# Side-chain swaps in a nanobody against a KTSC domain-containing protein

Target, a KTSC domain-containing protein from Bacteroidota: MQQFTQQQINEALAKIETLDHYTMCRYWRFAPAGTEIYFRNDLPTGEAFKNRLFNHFGGFTPEISKSIGWG

Starting binder, a nanobody (VHH): QGQLVESGGGLVQPGGSLRLSCADAGDDLSIYITAWYRQAPGKERELVARIDNGGMTDYADFVKGRFTISRDNAKSTLYLQMNSLKPEDTAMYYCARLNFGFSRTFYWGQGTRVTVSA

Predicted complex (target, then binder):
């Protein structure tokens, strides 16, 4: 399990609040390198990412789904 | 407690049809990428079809237009309509959803058995 410092966690929490809808959907679909902290259920970053994507933005739209594809 | 519950499997003759259903008693399937997988005896579990949060679908090549995945968001139910069934389709069929968490793996239901025999 990859370890993150408290500073890395705090920076990720702040970064999440700046992510746009399209980017969050792309991260969810593909989990590209460097996004591991956003998918940690044992850290506040995992909850924050999921909440912004699915509660704030309402999840995927058909337009975004087609634009990002399956990869 | 979120649990995936499959139904609709059974014994059918070649050329027949079945409709599989999957419900999530503890969660809303519409927020997840969801899929049907199958596993025949002695083989690895393989993707049959998947549908994303926005309704985009993808099918394994062996499906060749015979199966249709769909989701009813109001009922939080995932479906697989299986037509023109062949003996090669005999397998345990699993409903799955992609959850947040470590490794980002699908969580599986218990499966429903489909047997296609002459």
């Amino acid at each position: 399990m990859q370890q993150f410092t408290q500073q890395q966690i705090n920076e990720a929490l702040a970064k999440i609040e700046t992510l746009d809808h399209y980017t969050m959907c792309r991260y969810w679909r593909f989990a590209p390198a460097g996004t591991e902290i956003y998918f940690r259920n044992d850290l506040p970053t995992g909850e924050a990412f999921k909440n912004r994507l699915f509660n704030h933005f309402g999840g995927f739209t058909p337009e975004i789904s087609k634009s990002i594809g399956w990869g | 407690q979120g649990q995936l519950v499959e139904s609709g499997g059974g014994l059918v003759q070649p050329g027949g049809s079945l409709r599989l259903s999957c419900a999530d008693a503890g969660d809303d399937l519409s927020i997840y990428i969801t899929a049907w997988y199958r596993q025949a005896p002695g083989k690895e579990r393989e993707l049959v079809a998947r549908i994303d949060n926005g309704g985009m679908t993808d099918y394994a090549d062996f499906v060749k237009g015979r199966f249709t995945i769909s989701r009813d968001n109001a009922k939080s139910t995932l479906y697989l309509q299986m037509n023109s069934l062949k003996p090669e389709d005999t397998a345990m069929y699993y409903c799955a959803r992609l959850n947040f968490g470590f490794s980002r793996t699908f969580y599986w239901g218990q499966g429903t058995r489909v047997t296609v025999s002459a």

The site on the target combines helical residues (Trp28, Arg29, Phe30, Glu36, Phe39, Lys50, Phe54, Pro62, Ser65, Lys66) with loop residues (Ala31, Phe60, Thr61, Gly69, Trp70). All structures here are computed rather than measured, so read every effect on binding as a prediction.

Each step makes swaps in the binding loops (CDRs) of the working design, the best binder so far. Numbering is sequential along each chain and follows no antibody scheme.

## Step 1

Q: Tyrosine goes in place of Ile31 (CDR1), which rests on target Phe54, and tryptophan in place of Phe100 (CDR3), which meets target Trp28 and Lys50. Keep or toss, binding-wise?

A: Either. Predicted binding is about the same, and the working design stays as it is. Tyr31 adds target Lys50 and a backbone hydrogen bond to target Trp28, while Trp100 adds target Phe39 and Gly46. The extra contacts bring no evident net benefit.

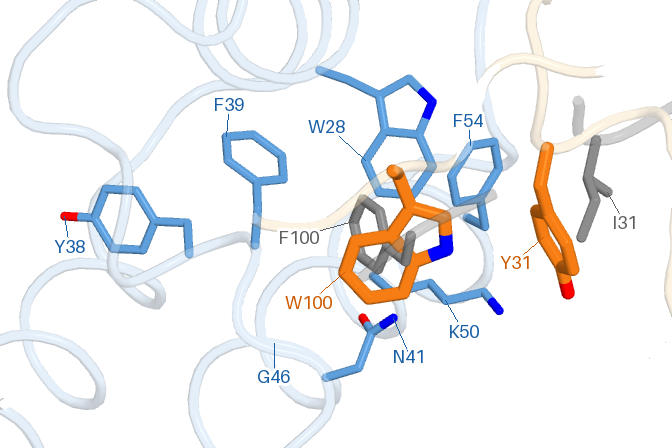
Tryptophan in place of Phe100 and tyrosine in place of Ile31, with old side chains gray, new ones orange, and target residues, including Trp28, Phe39 and Phe54, blue. Here and below, any dashes link polar atoms that lie close in one sampled model; the text follows the consensus of the predictions, so the two can differ.

## Step 2

Q: Binder Tyr32 (CDR1) has no consistent target contact, while Phe102 (CDR3) lies against target Met1 and Arg40. Could you tell me whether threonine in place of Tyr32, with tyrosine in place of Phe102, improves affinity?

A: No, predicted affinity drops. The variant cannot be placed reliably on the target, so contacts do not explain the loss, and either swap could be responsible.

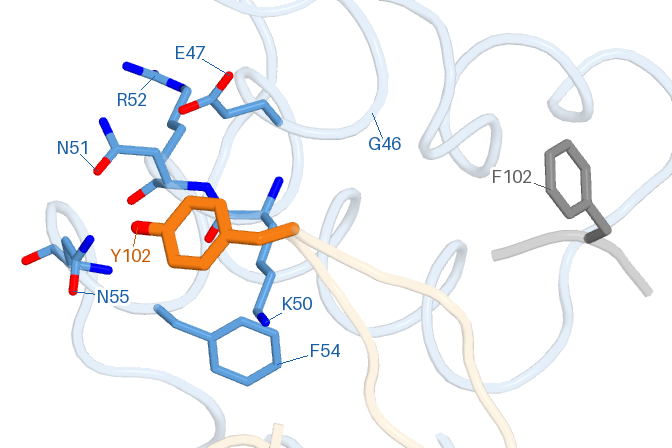
Tyrosine in place of Phe102, laid onto the earlier design's pose, with target Glu47, Lys50 and Phe54.

## Step 3

Q: Binder Ile51 (CDR2) grazes target Trp70, and Arg104 (CDR3) touches target Ala31 and hydrogen-bonds to the backbone of target Trp28. What's the likely effect of valine in place of Ile51 and tyrosine in place of Arg104?

A: Likely a loss in binding. The pose becomes uncertain. Tyrosine may be unable to reproduce arginine's hydrogen bond, but its effect cannot be separated from the valine's.

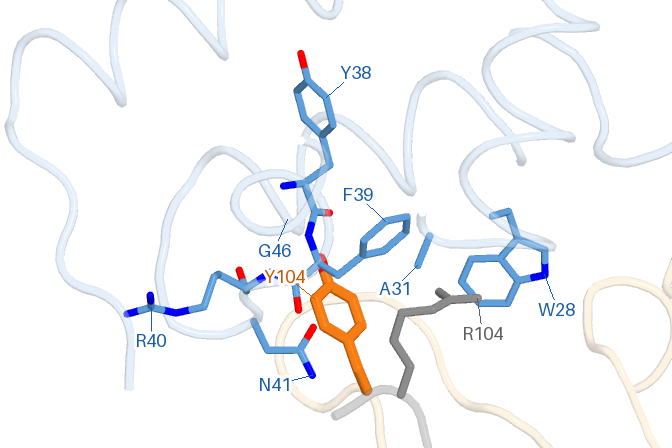
Tyrosine in place of Arg104, laid onto the earlier design's pose, with target Trp28, Ala31 and Phe39.

## Step 4

Q: Binder Asn53 (CDR2) sits against target Phe60, and Phe102 against target Met1 and Arg40. How's binding affected by proline in place of each?

A: Positively, in the prediction, and both swaps enter the working design. Pro53 keeps the contact with target Phe60, while Pro102 only brushes target Phe39 and Arg40. Proline restricts the backbone, so one or both loops may be held in a more suitable shape.

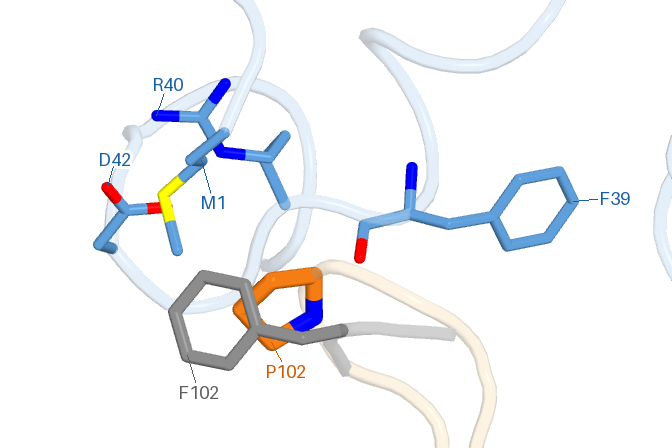
Proline in place of Phe102, with target Met1, Phe39 and Arg40.

## Step 5

Q: Binder Pro53 touches target Phe60. Binder Phe100 now meets target Trp28, Phe39, Asn41 and Gly46, with a backbone hydrogen bond to Asn41. With phenylalanine in place of Pro53 and valine in place of Phe100, would the complex be more or less stable?

A: Less stable, as modelled. Phe53 adds target Trp28 and Arg29, but Val100 retains only target Trp28 and Phe39. Binder Gly54 gains a backbone hydrogen bond to target Ser65. However, binder Asp52 loses its packing and salt bridge with target Arg29, and binder Arg104 loses its hydrogen bond and comes close to that same positive residue. These disruptions may outweigh the gains.

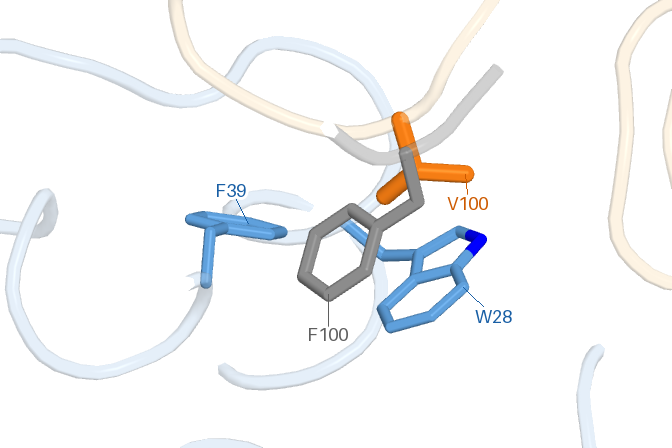
Valine in place of Phe100, with the old binder laid onto the new pose and target Trp28 and Phe39 drawn.

## Step 6

Q: Arginine goes in place of Gly54 (CDR2), which lightly contacts target Phe60, Thr61, Pro62 and Ser65. Keep or toss?

A: Toss; predicted binding worsens sharply. No dependable pose emerges. Glycine probably lets this loop approach the target too closely to leave room for a long side chain.

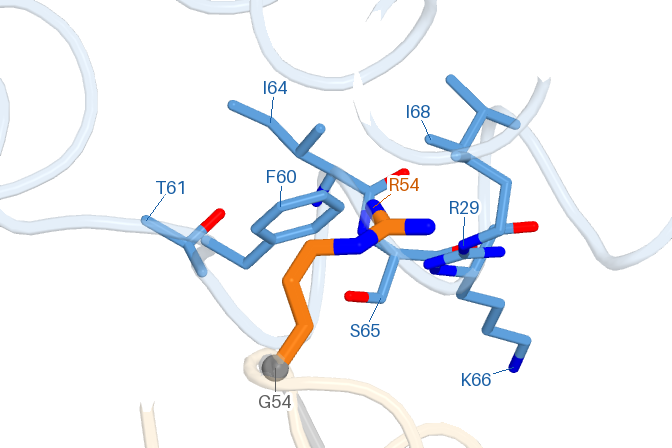
Arginine in place of Gly54, laid onto the earlier design's pose, with target Phe60, Thr61 and Ser65.

## Step 7

Q: Binder Tyr32 now skims target Trp28 and Lys50. Binder Asp52 (CDR2) lies against target Arg29 and Trp70, forming a salt bridge to Arg29 and a hydrogen bond to target Ser65. Does phenylalanine in place of Tyr32, with proline in place of Asp52, improve affinity?

A: No, predicted affinity drops steeply. The binder's placement is unresolved. Proline can supply neither of aspartate's polar interactions, which makes it the likelier cause, though this step does not isolate it.

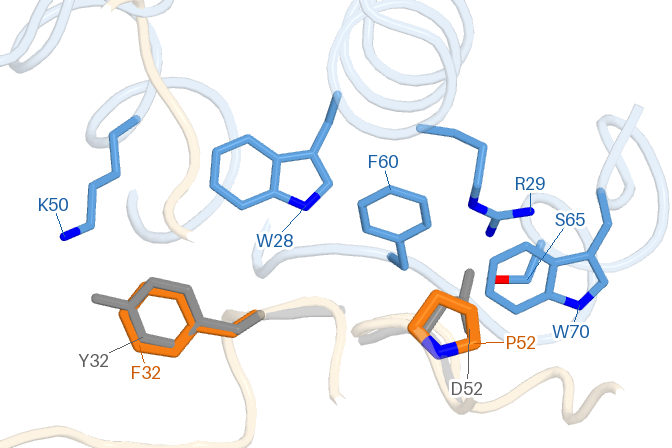
Proline in place of Asp52 and phenylalanine in place of Tyr32, laid onto the earlier design's pose, with target Trp28, Arg29, Ser65 and Trp70.

## Step 8

Q: What's the likely effect of methionine in place of Asp58 (CDR2), which contacts target Trp70?

A: Likely a large loss in binding. The complex has no trustworthy arrangement. Although methionine often suits aromatic neighbors, this position may need a negative charge, perhaps to balance binder Arg50, which touches the same tryptophan.

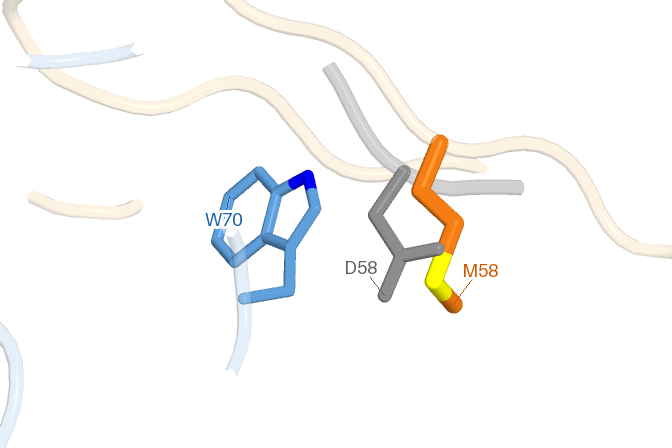
Methionine in place of Asp58, with target Trp70.

## Step 9

Q: Binder Tyr32 grazes target Trp28 and Lys50, while Arg104 touches target Ala31 and hydrogen-bonds to the backbone of target Trp28. How's binding affected by histidine in place of Tyr32 and lysine in place of Arg104?

A: Positively, as computed, and both swaps are carried forward. His32 just reaches target Trp28, Lys104 just reaches target Ala31, and binder Phe100 loses contact with target Phe39. These sparser contacts do not explain the gain.

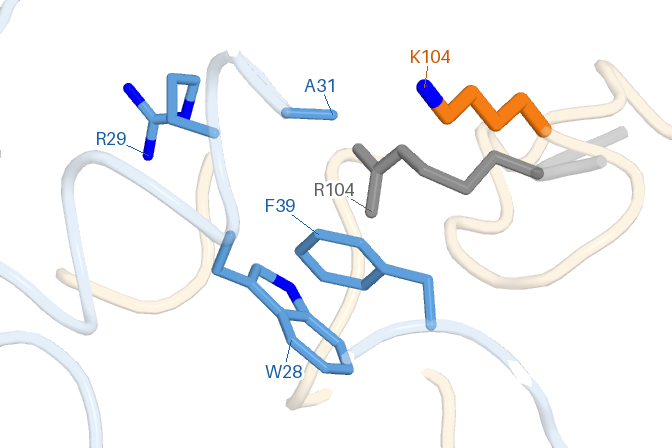
Lysine in place of Arg104, with target Trp28, Arg29 and Ala31.

## Step 10

Q: Binder Asp52 engages target Arg29, Ser65 and Trp70, and binder Asp58 also touches that tryptophan. With tyrosine in place of Asp52 and glutamine in place of Asp58, would the complex be more or less stable?

A: Much less stable, by prediction. No convincing pose is found. Both negative charges are removed, including the partner of target Arg29, and tyrosine's bulk may add to the problem.

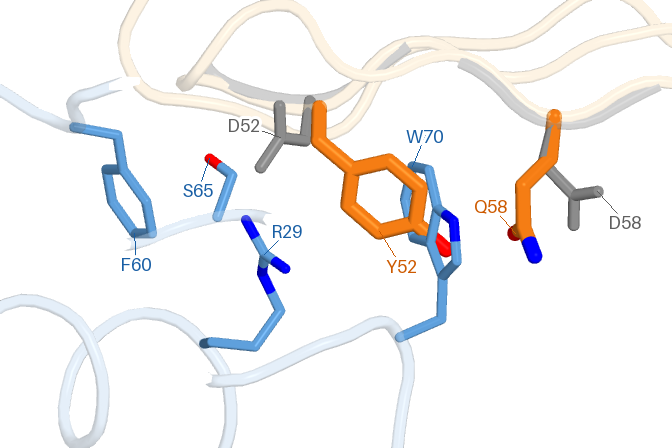
Tyrosine in place of Asp52 and glutamine in place of Asp58, laid onto the earlier design's pose, with target Arg29, Ser65 and Trp70.

## Step 11

Q: Glutamate goes in place of Asp58, which rests against target Trp70. Keep or toss?

A: Keep; predicted binding improves, and Glu58 joins the working design. Its partner is still target Trp70. Unlike methionine or glutamine, glutamate preserves the charge, and its extra carbon may position that charge better or fit the ring more closely.

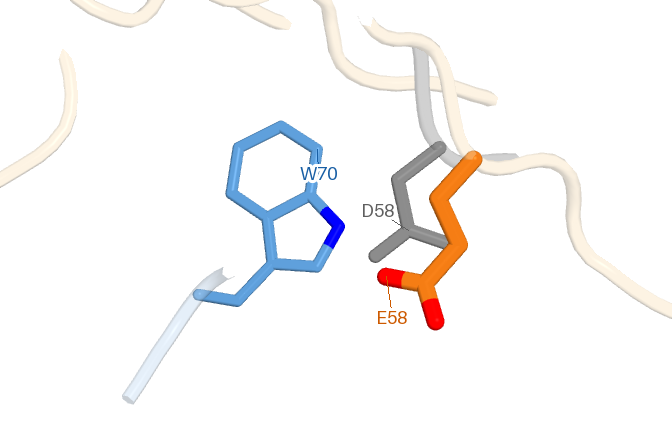
Glutamate in place of Asp58, with target Trp70.

## Step 12

Q: Binder Met56 (CDR2) lies across target Ser65, Gly69 and Trp70. Could you tell me whether tryptophan in place of Met56 improves affinity?

A: No, predicted affinity falls a long way. Trp56 keeps those partners and adds target Lys66, and binder Gly54 gains a backbone hydrogen bond to target Ser65. The contacts alone do not account for the loss. A rigid double ring may fit less comfortably than flexible methionine.

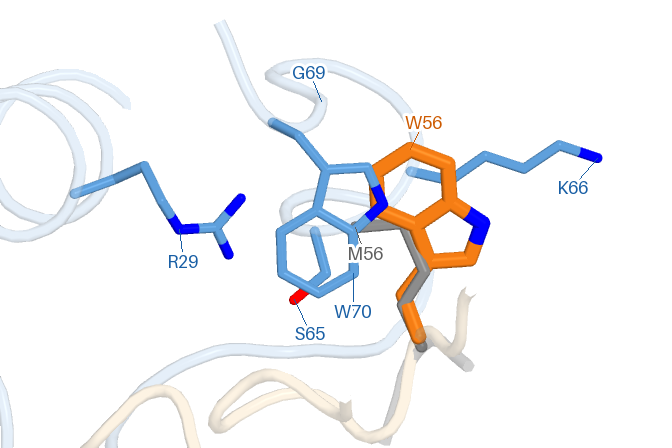
Tryptophan in place of Met56, with target Ser65, Lys66, Gly69 and Trp70.

## Step 13

Q: In the working design, Phe100 now contacts target Arg29 and Trp70. What's the likely effect of proline in place of Phe100?

A: Likely a gain in binding, and the swap is kept. Pro100 settles against target Trp28 and Phe39. Tryptophan and valine reach those rings too, in paired swaps that bring no gain, so proline's advantage may come from shaping the CDR3 backbone.

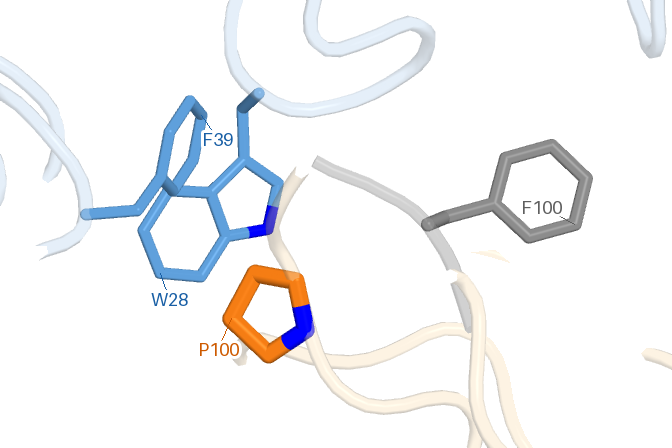
Proline in place of Phe100, with the old binder laid onto the new pose and target Trp28 and Phe39 drawn.

## Step 14

Q: Binder Pro53 meets target Phe60, while Lys104 now touches target Phe30 and hydrogen-bonds to the backbone of target Arg29. How's binding affected by valine in place of Pro53 and phenylalanine in place of Lys104?

A: Very negatively, as modelled. The variant has no reliable docking position. Valine relaxes proline's backbone constraint, and phenylalanine's side chain cannot donate lysine's hydrogen bond. Either change could contribute.

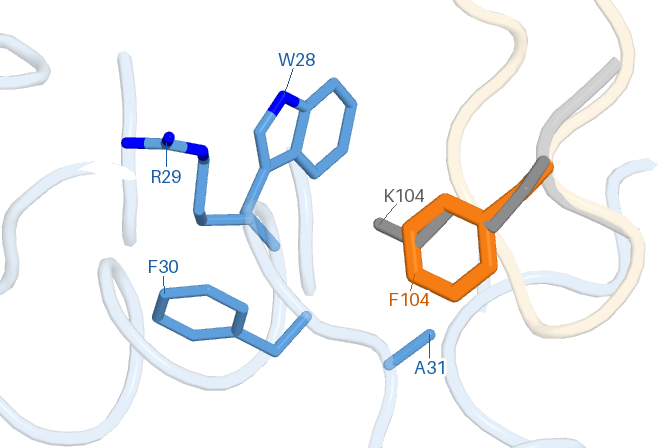
Phenylalanine in place of Lys104, with target Arg29, Phe30 and Ala31.

## Step 15

Q: Binder Asp52 still pairs with target Arg29, hydrogen-bonds to target Ser65 and touches target Trp70. With glutamine in place of Asp52, would the complex be more or less stable?

A: Far less stable, according to the prediction. The pose is again uncertain. Glutamine can form hydrogen bonds but is neutral and longer, so this lone swap suggests that aspartate's charge, its short reach or both are important.

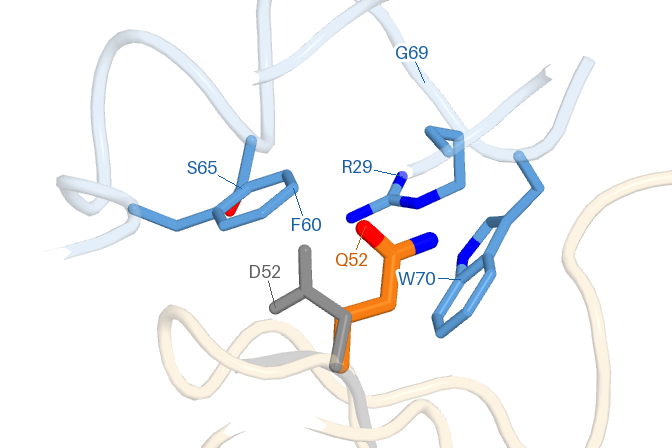
Glutamine in place of Asp52, laid onto the earlier design's pose, with target Arg29, Ser65 and Trp70.

## Step 16

Q: Leucine goes in place of Ile33 (CDR1), which leans on target Arg29 and Trp70. Keep or toss?

A: Toss; predicted binding worsens. Leu33 keeps target Trp70 but loses Arg29, although binder Gly54 gains a backbone hydrogen bond to target Ser65. Isoleucine branches nearer the backbone, a shape that may let it meet both partners.

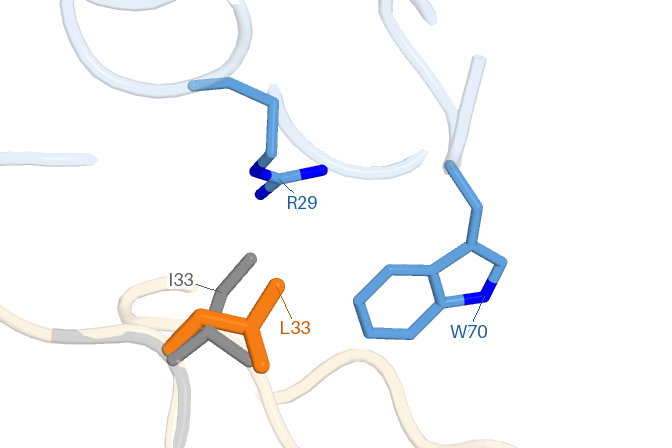
Leucine in place of Ile33, with target Arg29 and Trp70.

## Step 17

Q: Binder Arg50 (CDR2) lies against target Trp70. Does isoleucine in place of Arg50 improve affinity?

A: No, predicted affinity drops greatly. Ile50 still touches target Trp70, and binder Glu58 gains a hydrogen bond to it. Arginine may offer something isoleucine cannot, such as a cation–π attraction to the ring or a charge partner for Glu58.

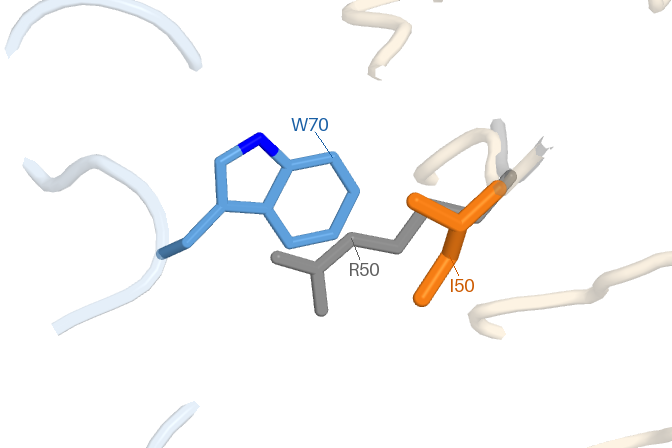
Isoleucine in place of Arg50, with target Trp70.

## The resulting design

Best design overall: QGQLVESGGGLVQPGGSLRLSCADAGDDLSIHITAWYRQAPGKERELVARIDPGGMTEYADFVKGRFTISRDNAKSTLYLQMNSLKPEDTAMYYCARLNPGPSKTFYWGQGTRVTVSA

It carries His32, Pro53, Glu58, Pro100, Pro102 and Lys104 from steps 4, 9, 11 and 13. It is predicted to bind far better than the start, with a confidently modelled interface.

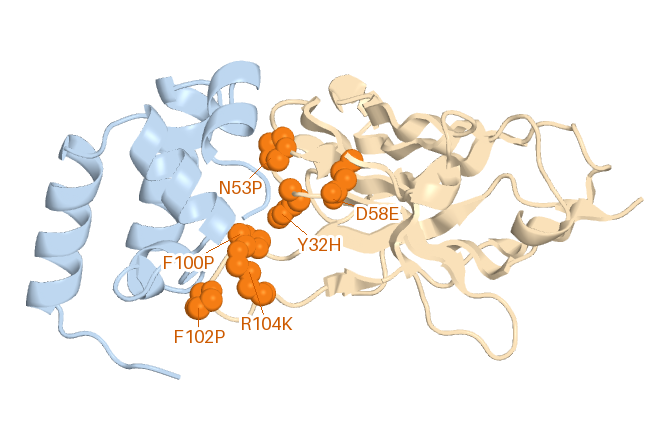
The whole final complex, with the target pale blue, the binder pale orange and side chains that differ from the start as orange spheres.

## What this target wants from a binder

The predictions favor a binder that surrounds target Trp70 and pairs a charge with target Arg29. On the binder, that means a short acid at 52, arginine at 50, isoleucine at 33, flexible methionine at 56 and an acid at 58, preferably glutamate. Glycine at 54 appears to allow a close approach.

They also favor proline at binder position 100, against target Trp28 and Phe39. Paired swaps give less direct support to binder Pro53 against target Phe60, Pro102 against target Phe39, His32, and Lys104 as a hydrogen-bond donor to the target backbone.

The predictions argue against removing the binder's charges at 50, 52 or 58, adding bulk at 54 or 56, and shifting the branch at 33. Aromatic rings at 104 also look unfavorable, though they appear only in paired swaps. On this surface, suitable charge and loop shape seem to matter more than additional contacts.